Refining a nanobody against a nitroreductase domain-containing protein

The target is a nitroreductase domain-containing protein: MTNMDSIDFLEFVSSRQSVRAYDTNRPVEKEKIERILETARLSPSACNAQPWHIIVVDDPVIKNRVADATSARALGMNHFTKQAPVHLVLVEEKVNLSSGIGGWVKQKDYAQMDLGVIAAHIVLAAHAEGLGSCILGWFNEPAMREILSIPDSKRVWLDITIGYSTQSLREKKRKQINEIVSYNGYKKG

The starting nanobody, numbered sequentially along its chain, is: QVQLVESGGGLVQAGGSLRLSCAASGATDNINLMTWFRQAPGKEREFVAAVIKLAGYTTYLPSVKGRFTISRDNAKNTVYLQMSSLKPEDTAVYYCGGKEAYRSLFRKPPEYWGQGTQVTVSS

This is the structural model for those sequences.
């Protein structure tokens, strides 16, 4: 029987970092991707709608085309994404909500929130496999659709690079806890 | 190939203060958990305090919470234990320990140990 201490989990999360330099000579083992995908599959979603589809991009030619769609000089982004041997591209799948409650539910974009949740599961699972990852939300979406044969009616929200990191651990810069937490009410705006 | 060197121990009166230092050298890039343990004569080594470097999270043995503070200086690759309101029962050899990121469980012994520094609290 294995128990993870909450402090062990906090240490684990603290050492997960966005990786922007990958070992281009080291492929990612298929079994590691399979476990990452199983972790992703178990992600919670609003009303258990599971409004996601994951495209695994591991073919070198297609991966390089996907990476080119994410490497925008006009946005100041580096070309590091081509170094990653695997990309997981997250596509939004539409959900059907009842019209009575749907008015209130539709005022929040639950699918985008759910995609953030599954992305977090993916990057933590990658870290558990000894892999680095980076979530990208800025890319040429029409090009991505063309490269991956995604219907024009669907939104591509995230691209996640996965590979072996060449970066050492870095200091994480985060706001203090009292800047992001209040109790029993919102602390003034 | 990680070396940890403690310093700052000594003799102090009850109620007094000491600051212990643990200087880390060698292949320290992947060290994310730094700890202090202590061992009194005839007793087993016990956990005192820890800091998760990348989170800044600290935790303490209940009997020292509020009296001891663990801190770090990343530029010097050094971890400190500020001890105040010292009691005779704090008398022990104090050891610095280090663990690599996601390598070992918090409750298991550190992978790397220093030589220890003696703290003696007289009544």
């Amino acid at each position: 029987m294995t128990n993870m201490d909450s402090i062990d989990f906090l240490e684990f999360v603290s050492s997960r970092q966005s990786v922007r330099a990958y070992d281009t000579n080291r492929p990612v083992e298929k079994e590691k991707i399979e476990r990452i995908l199983e972790t992703a599959r178990l992600s919670p979603s609003a009303c258990n709608a599971q409004p996601w589809h994951i495209i695994v991009v591991d073919d070198p030619v297609i991966k390089n085309r996907v990476a080119d769609a994410t490497s925008a000089r006009a946005l100041g982004m580096n070309h590091f994404t081509k170094q990653a041997p695997v990309h997981l591209v997250l596509v939004e799948e539409k959900v059907n909500l009842s019209s009575g409650i749907g008015g209130w539910v539709k005022q929040k974009d639950y699918a985008q929130m759910d995609l953030g949740v599954i992305a977090a599961h993916i990057v933590l699972a990658a870290h558990a496999e000894g892999l680095g990852s980076c979530i990208l939300g800025w890319f040429n979406e029409p090009a991505m659709r063309e490269i991956l044969s995604i219907p024009d009616s669907k939104r591509v929200w995230l691209d996640i690079t996965i590979g072996y990191s060449t970066q050492s651990l870095r200091e994480k810069k985060r706001k203090q806890i009292n800047e992001i937490v209040s109790y029993n009410g919102y602390k003034k705006g | 190939q990680v070396q940890l060197v403690e310093s700052g121990g000594g003799l102090v009166q009850a109620g007094g203060s000491l600051r212990l230092s643990c200087a880390a050298s060698g292949a320290t890039d992947n060290i994310n958990l730094m700890t202090w343990f202590r061992q009194a004569p005839g007793k087993e080594r016990e956990f005192v305090a820890a800091v998760i470097k990348l989170a800044g999270y600290t935790t303490y043995l209940p009997s020292v919470k509020g009296r001891f503070t663990i801190s770090r200086d990343n530029a010097k690759n050094t971890v400190y234990l500020q001890m105040s309101s010292l009691k005779p029962e704090d008398t022990a050899v104090y050891y610095c320990g280090g663990k690599e990121a996601y390598r070992s469980l918090f409750r298991k012994p550190p992978e790397y140990w220093g030589q220890g520094t003696q703290v003696t609290v007289s009544s």

All structures and binding outcomes here are computed, not measured in an assay.

The first step makes the replacements Leu54Asp/Thr59Met/Leu105Arg in the binder. Leu54, in CDR2, rests against target Ser14, Ser15 and Leu169, while Thr59 touches target Ile7, and Leu105, in CDR3, touches target Asp8. The binder with these changes is predicted to underperform its parent, the best design so far. It cannot be placed reliably, so its contacts are unknown, though a charge at 54 plausibly suits the target's leucine poorly.

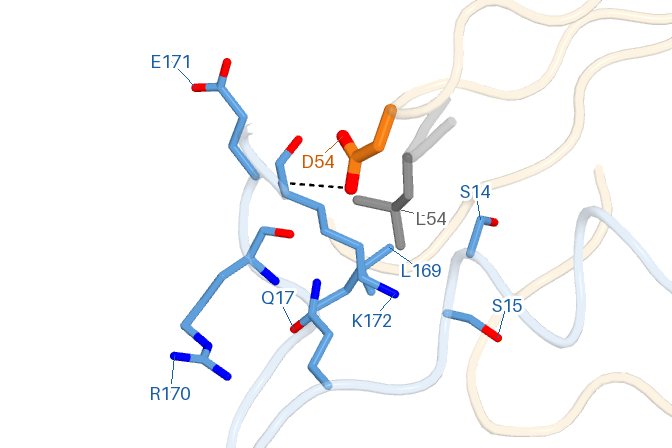
Leu54Asp near target Ser14, Ser15 and Leu169, with the old side chain gray, the new one orange and target residues blue. Only one of the repeated predictions is pictured each time, with dashes for its possible hydrogen bonds; the text counts only contacts that most of the models share.

The next step, Ile52Tyr/Leu54Thr/Leu105Pro, changes the same two leucines and CDR2 Ile52, which lies against target Leu10 and Glu11. Modelled against the target, the variant shows a loss in affinity. Again no dependable pose emerges. Tyrosine may crowd the site and proline may distort CDR3, but the effects cannot be separated.

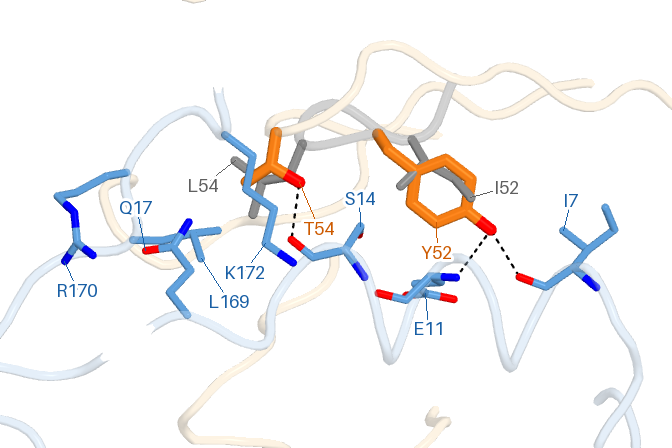
Ile52Tyr and Leu54Thr near target Glu11, Ser14 and Leu169.

In Asn32Thr/Ala55Gln/Tyr57Trp, the binder's CDR1 gives up an asparagine that hydrogen-bonds to target Glu11 and Ser14. In CDR2, Ala55 only grazes target Ser14, and Tyr57 leans on target Leu10. Under these replacements, predicted affinity moves downward. The binding geometry is uncertain, but the shorter threonine may be unable to reach both of the asparagine's partners.

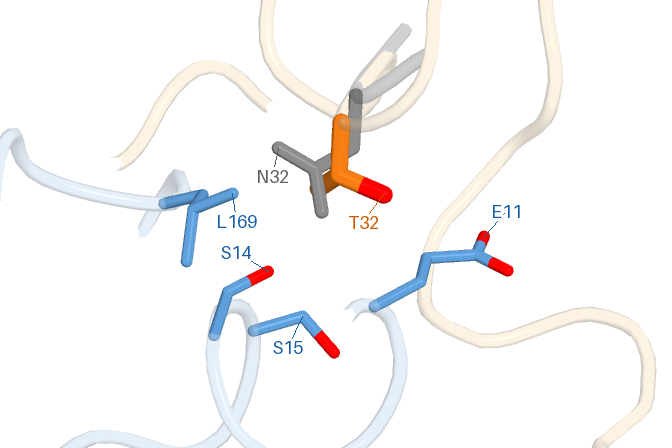
Asn32Thr near target Glu11, Ser14 and Ser15.

Asn32His/Tyr57Ile revisits two of those binder positions, with their contacts to target Glu11, Ser14 and Leu10. This binder is expected to bind less well than the parent. With no trustworthy pose, neither replacement can be singled out, and the starting design remains the parent.

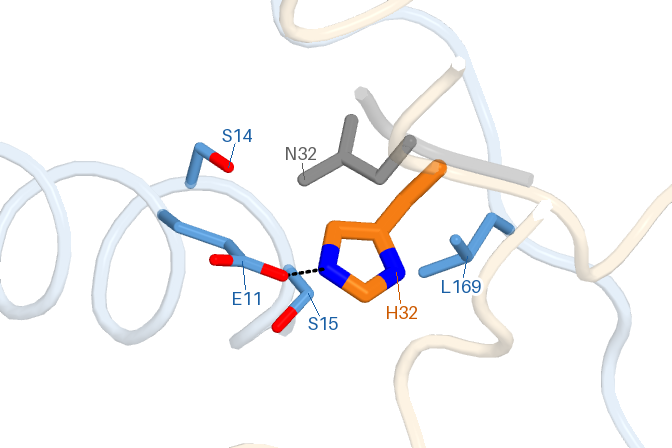
Asn32His near target Glu11, Ser14 and Ser15.

Ala101Arg/Arg103Lys turns to CDR3. Binder Ala101 brushes target Glu11, Ser15 and Leu169, and Arg103 has no lasting partner. The prediction for this variant is a gain in affinity, and it becomes the parent. Arg101 lies against target Leu169, while Lys103 stays free. Binder Tyr102 gains hydrogen bonds to target Ser15 and His127, and binder Leu54 forms a main-chain hydrogen bond with target Lys172. The long arginine probably fills space that alanine left empty, although it is not tested alone.

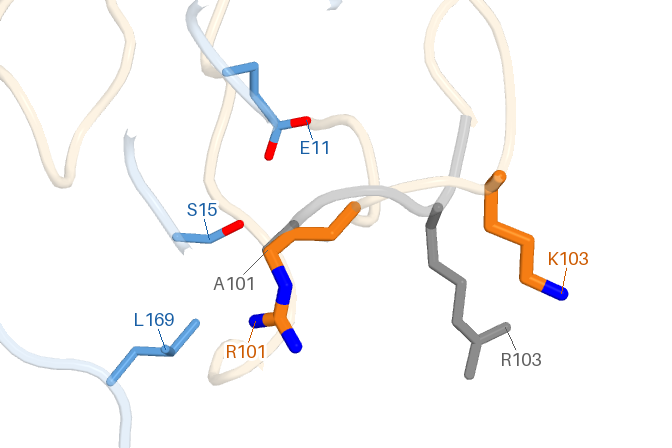
Ala101Arg and Arg103Lys with target Glu11, Ser15 and Leu169.

Tyr102Arg/Phe106Tyr/Pro110Lys stays in CDR3. Besides its new hydrogen bonds, binder Tyr102 contacts target Phe12 and His127. Phe106 touches target Ile7 and bonds through its backbone to Asp8, and Pro110 makes no stable contact. Computed affinity moves upward, and all three replacements are carried forward. The binder shifts on the target: Arg102 keeps the Phe12 contact, Tyr106 hydrogen-bonds to target Arg35 and Glu129, and Lys110 remains free. Binder Leu33 and framework Phe47 now reach target Ile7, with Phe47 also on Met4, while the links from binder Tyr57, Asn74 and Leu105 to target Ile7, Glu171 and Asp8, respectively, disappear. The added hydroxyl at 106 may anchor the new pose, since it can both donate and accept hydrogen bonds.

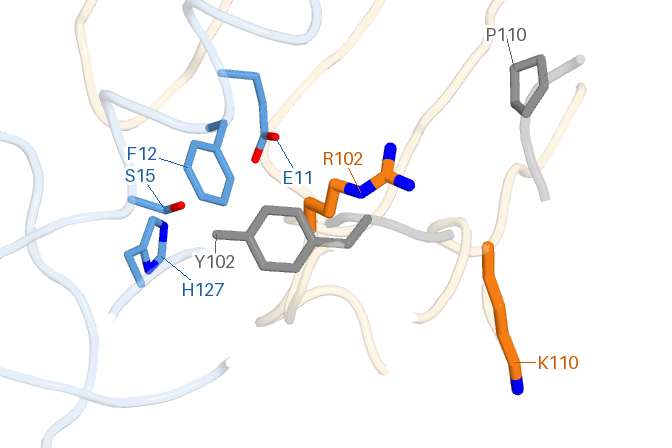
Tyr102Arg and Pro110Lys with target Glu11, Phe12, Ser15 and His127.

Leu33Lys/Leu54Phe replaces the CDR1 leucine on target Ile7 and the CDR2 leucine among target Ser14, Ser15, Leu169 and Arg170. The resulting binder is predicted to fall far short of the parent. Phe54 keeps the leucine's contacts, and Lys33 forms a salt bridge with target Asp8, but both Lys33 and binder Phe47 leave Ile7. An exposed salt bridge seems a poor exchange for nonpolar packing, though the larger ring at 54 may also cost something.

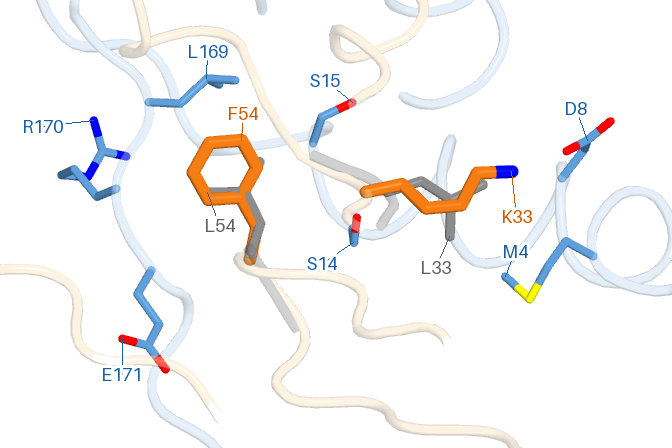
Leu33Lys and Leu54Phe near target Met4, Asp8, Ser14 and Leu169.

Asn32Arg/Ile52Asp/Arg102Lys alters the binder residues that bond to target Glu11 and Ser14, cover Leu10 and Glu11, and touch Phe12, respectively. The calculation gives a large loss in affinity and no credible pose. One likely cause is that Asp52 brings a negative charge beside the target's glutamate while removing a nonpolar contact.

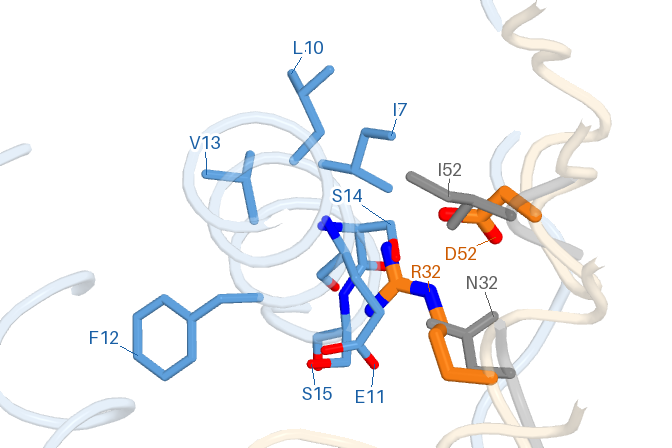
Asn32Arg and Ile52Asp near target Leu10, Glu11 and Ser14, with the variant laid onto the parent's pose.

Leu54Val/Arg102Lys/Leu105Met changes the binder's contacts with the target's Ser15 patch, Phe12 and Ala128. Since the pose shifted, Leu105 has rested on Ala128 and shared a main-chain hydrogen bond with it. Here predicted affinity declines. Val54 no longer reaches Ser15, Lys102 touches Phe12 and Ala128, and Met105 leaves Ala128 for target Arg35. The lost main-chain bond and looser packing at 54 could each contribute.

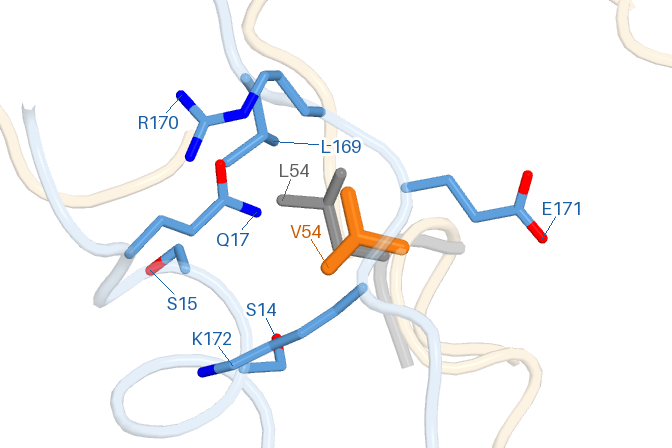
Leu54Val near target Ser14, Ser15, Leu169 and Arg170.

The single replacement Leu105Val shortens the binder side chain on target Ala128. This binder is predicted to outbind the parent and takes its place. Valine keeps the same packing and main-chain bond, so the contacts do not explain the gain. Its branch close to the backbone may steady the loop.

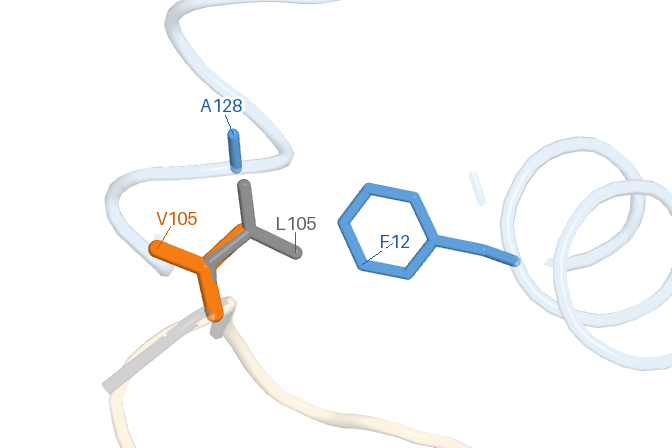
Leu105Val near target Phe12 and Ala128.

Val105Ile adds one carbon to that residue on target Ala128. The model shows essentially no change in affinity, and valine is retained. The contacts are the same. Isoleucine branches at the same carbon as valine, which suggests that shape near the backbone matters more here than size.

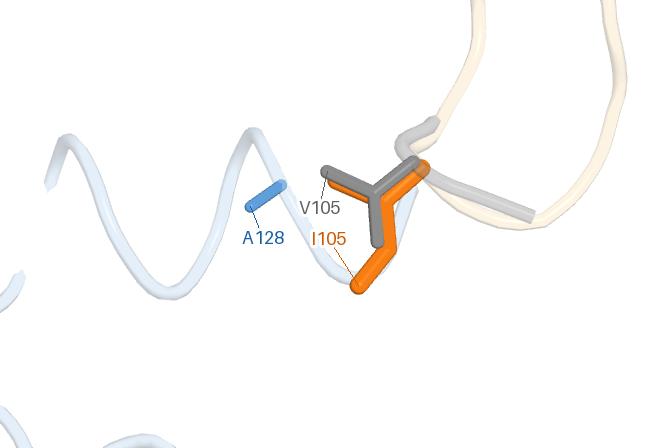
Val105Ile beside target Ala128.

Leu33Gly/Ser104Thr/Val105Pro changes the binder residues on target Ile7 and Ala128, together with CDR3 Ser104, which skims target Phe12 and the stretch from His127 to Gly130. Expected affinity drops steeply, and the complex cannot be modelled with confidence. Glycine has no side chain to cover Ile7, and proline has no amide hydrogen to offer a main-chain partner, so either could be responsible.

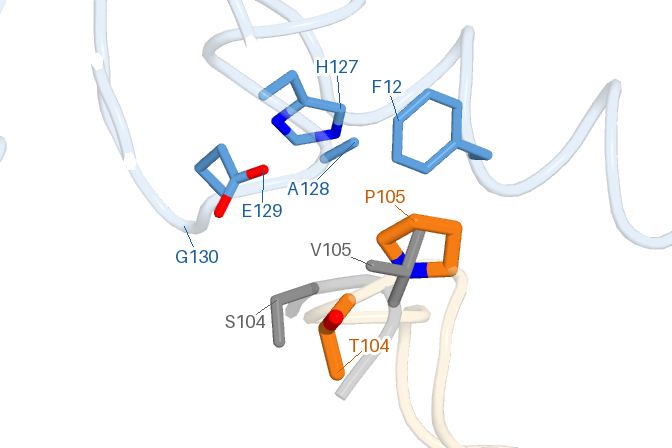
Ser104Thr and Val105Pro near target Phe12 and His127 to Gly130.

Lys99Arg/Val105Gln exchanges the CDR3 lysine that forms a salt bridge with target Asp8 and the valine on target Ala128. The binder is predicted to be weaker than the parent. Arg99 keeps the bridge, and Gln105 keeps the Ala128 contacts while adding a hydrogen bond to target Glu129. Several packing contacts appear, but binder Phe47 leaves target Ile7, and binder Arg102 loses a backbone bond to target Glu11. The added contacts apparently do not compensate.

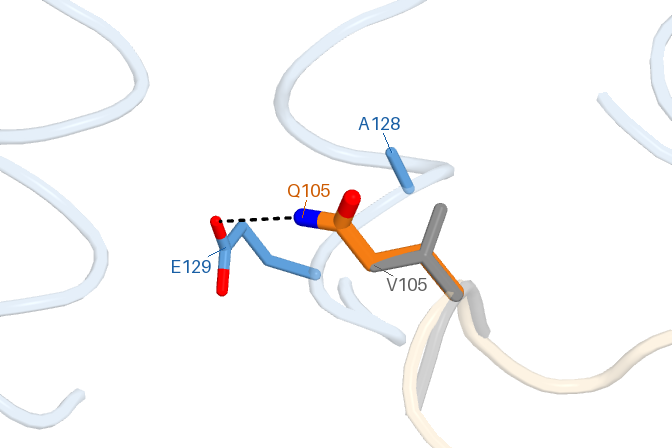
Val105Gln with target Ala128 and Glu129.

Asn32Thr/Thr59Ile/Tyr106Glu replaces the binder's hydrogen-bonding asparagine, its threonine on target Ile7 and its tyrosine bonded to target Arg35 and Glu129. The computed result is a loss in affinity. Thr32 holds target Glu11 but misses Ser14, Ile59 stays on Ile7, and Glu106 pairs with Arg35 but loses Glu129, which it would tend to repel. Positions 32 and 106 each go from two polar partners to one, which may explain the decline.

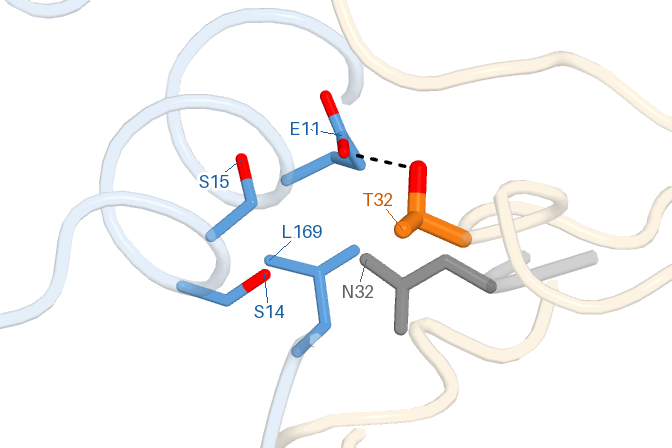
Asn32Thr near target Glu11, Ser14 and Ser15.

Ala55Val/Tyr106Ala enlarges the binder residue at the edge of target Ser14 and trims the one that bonds to Arg35 and rests on Glu129. Under this pair, modelled affinity falls sharply. Ala106 has no lasting contact. Val55 reaches target Ser14 and Lys172, but binder Leu54 loses Ser14. Removal of the tyrosine is the likelier cause, although crowding in CDR2 may add to it.

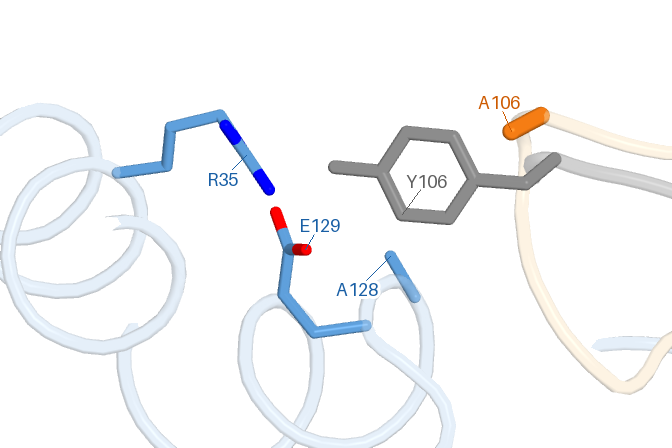
Tyr106Ala near target Arg35, Ala128 and Glu129.

Lys99Arg/Arg101Ala/Arg102Tyr changes the binder's partner for target Asp8 and restores the starting residues in place of the arginines on target Leu169 and Phe12. This binder is expected to trail the parent. Arg99 bridges to target Asp8 and Glu11, and Tyr102 adds contacts with target His127 and Ala128, but Ala101 only grazes Leu169. The lost packing at 101 may outweigh those additions, though Arg99 also appears in an earlier variant predicted to be weaker.

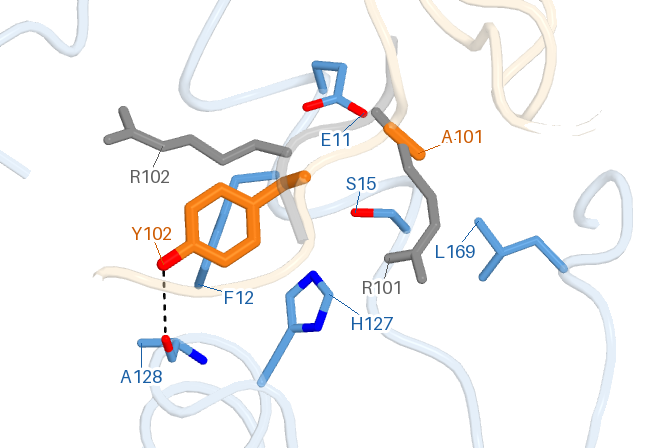
Arg101Ala and Arg102Tyr near target Phe12, His127, Ala128 and Leu169.

Val105Gln/Arg107Gln changes the binder's valine on target Ala128 and a CDR3 arginine that now has no regular partner. The variant shows a predicted loss in affinity. Gln105 again keeps Ala128 and bonds to target Glu129, while Gln107 remains free. The contacts do not account for the loss; glutamine's lack of an early branch, or the reduced positive charge near an acidic surface, might.

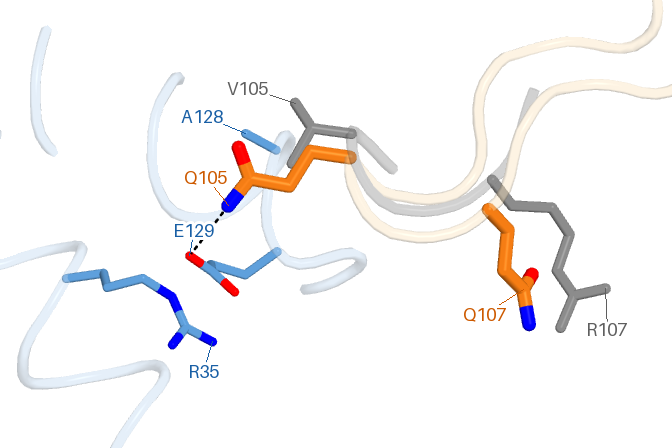
Val105Gln and Arg107Gln near target Arg35, Ala128 and Glu129.

The best design overall carries Ala101Arg/Tyr102Arg/Arg103Lys/Leu105Val/Phe106Tyr/Pro110Lys. It is predicted to bind far better than the starting nanobody, with moderate confidence in the modelled interface. Its sequence is: QVQLVESGGGLVQAGGSLRLSCAASGATDNINLMTWFRQAPGKEREFVAAVIKLAGYTTYLPSVKGRFTISRDNAKNTVYLQMSSLKPEDTAVYYCGGKERRKSVYRKPKEYWGQGTQVTVSS

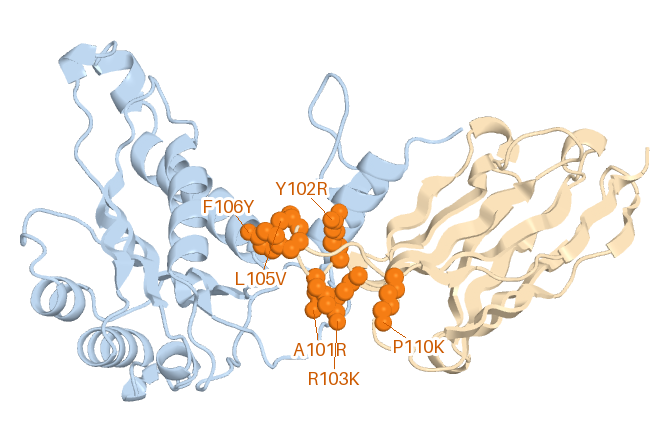
The whole final complex, with the target pale blue, the binder pale orange and side chains that differ from the start as orange spheres.

The predictions favor a binder that covers the nonpolar side chains of the target's N-terminal helix and meets its polar ones with matched partners. Binder Leu33, Phe37, Phe47 and Thr59 cover target Met4 and Ile7, and Ile52 and Tyr57 cover target Leu10. Binder Asn32 bonds to target Glu11 and Ser14, while Lys99 and Arg72 supply positive charges for target Asp8 and Glu171. At the target's Leu169 loop, the models prefer leucine at binder position 54, with its main-chain bond to target Lys172, and a long side chain such as arginine at 101. Elsewhere in CDR3, they favor Arg102 on target Phe12, valine or isoleucine at 105 against target Ala128, and tyrosine at 106 between target Arg35 and Glu129.

The predictions argue against charges at the nonpolar binder positions 33, 52 and 54, proline or glutamine at 105, and loss of either Asn32 or Tyr106. Most of these changes come in combination, so their individual costs are inferred. Throughout, an extra salt bridge or hydrogen bond is no guarantee of higher predicted affinity, especially when existing packing is given up.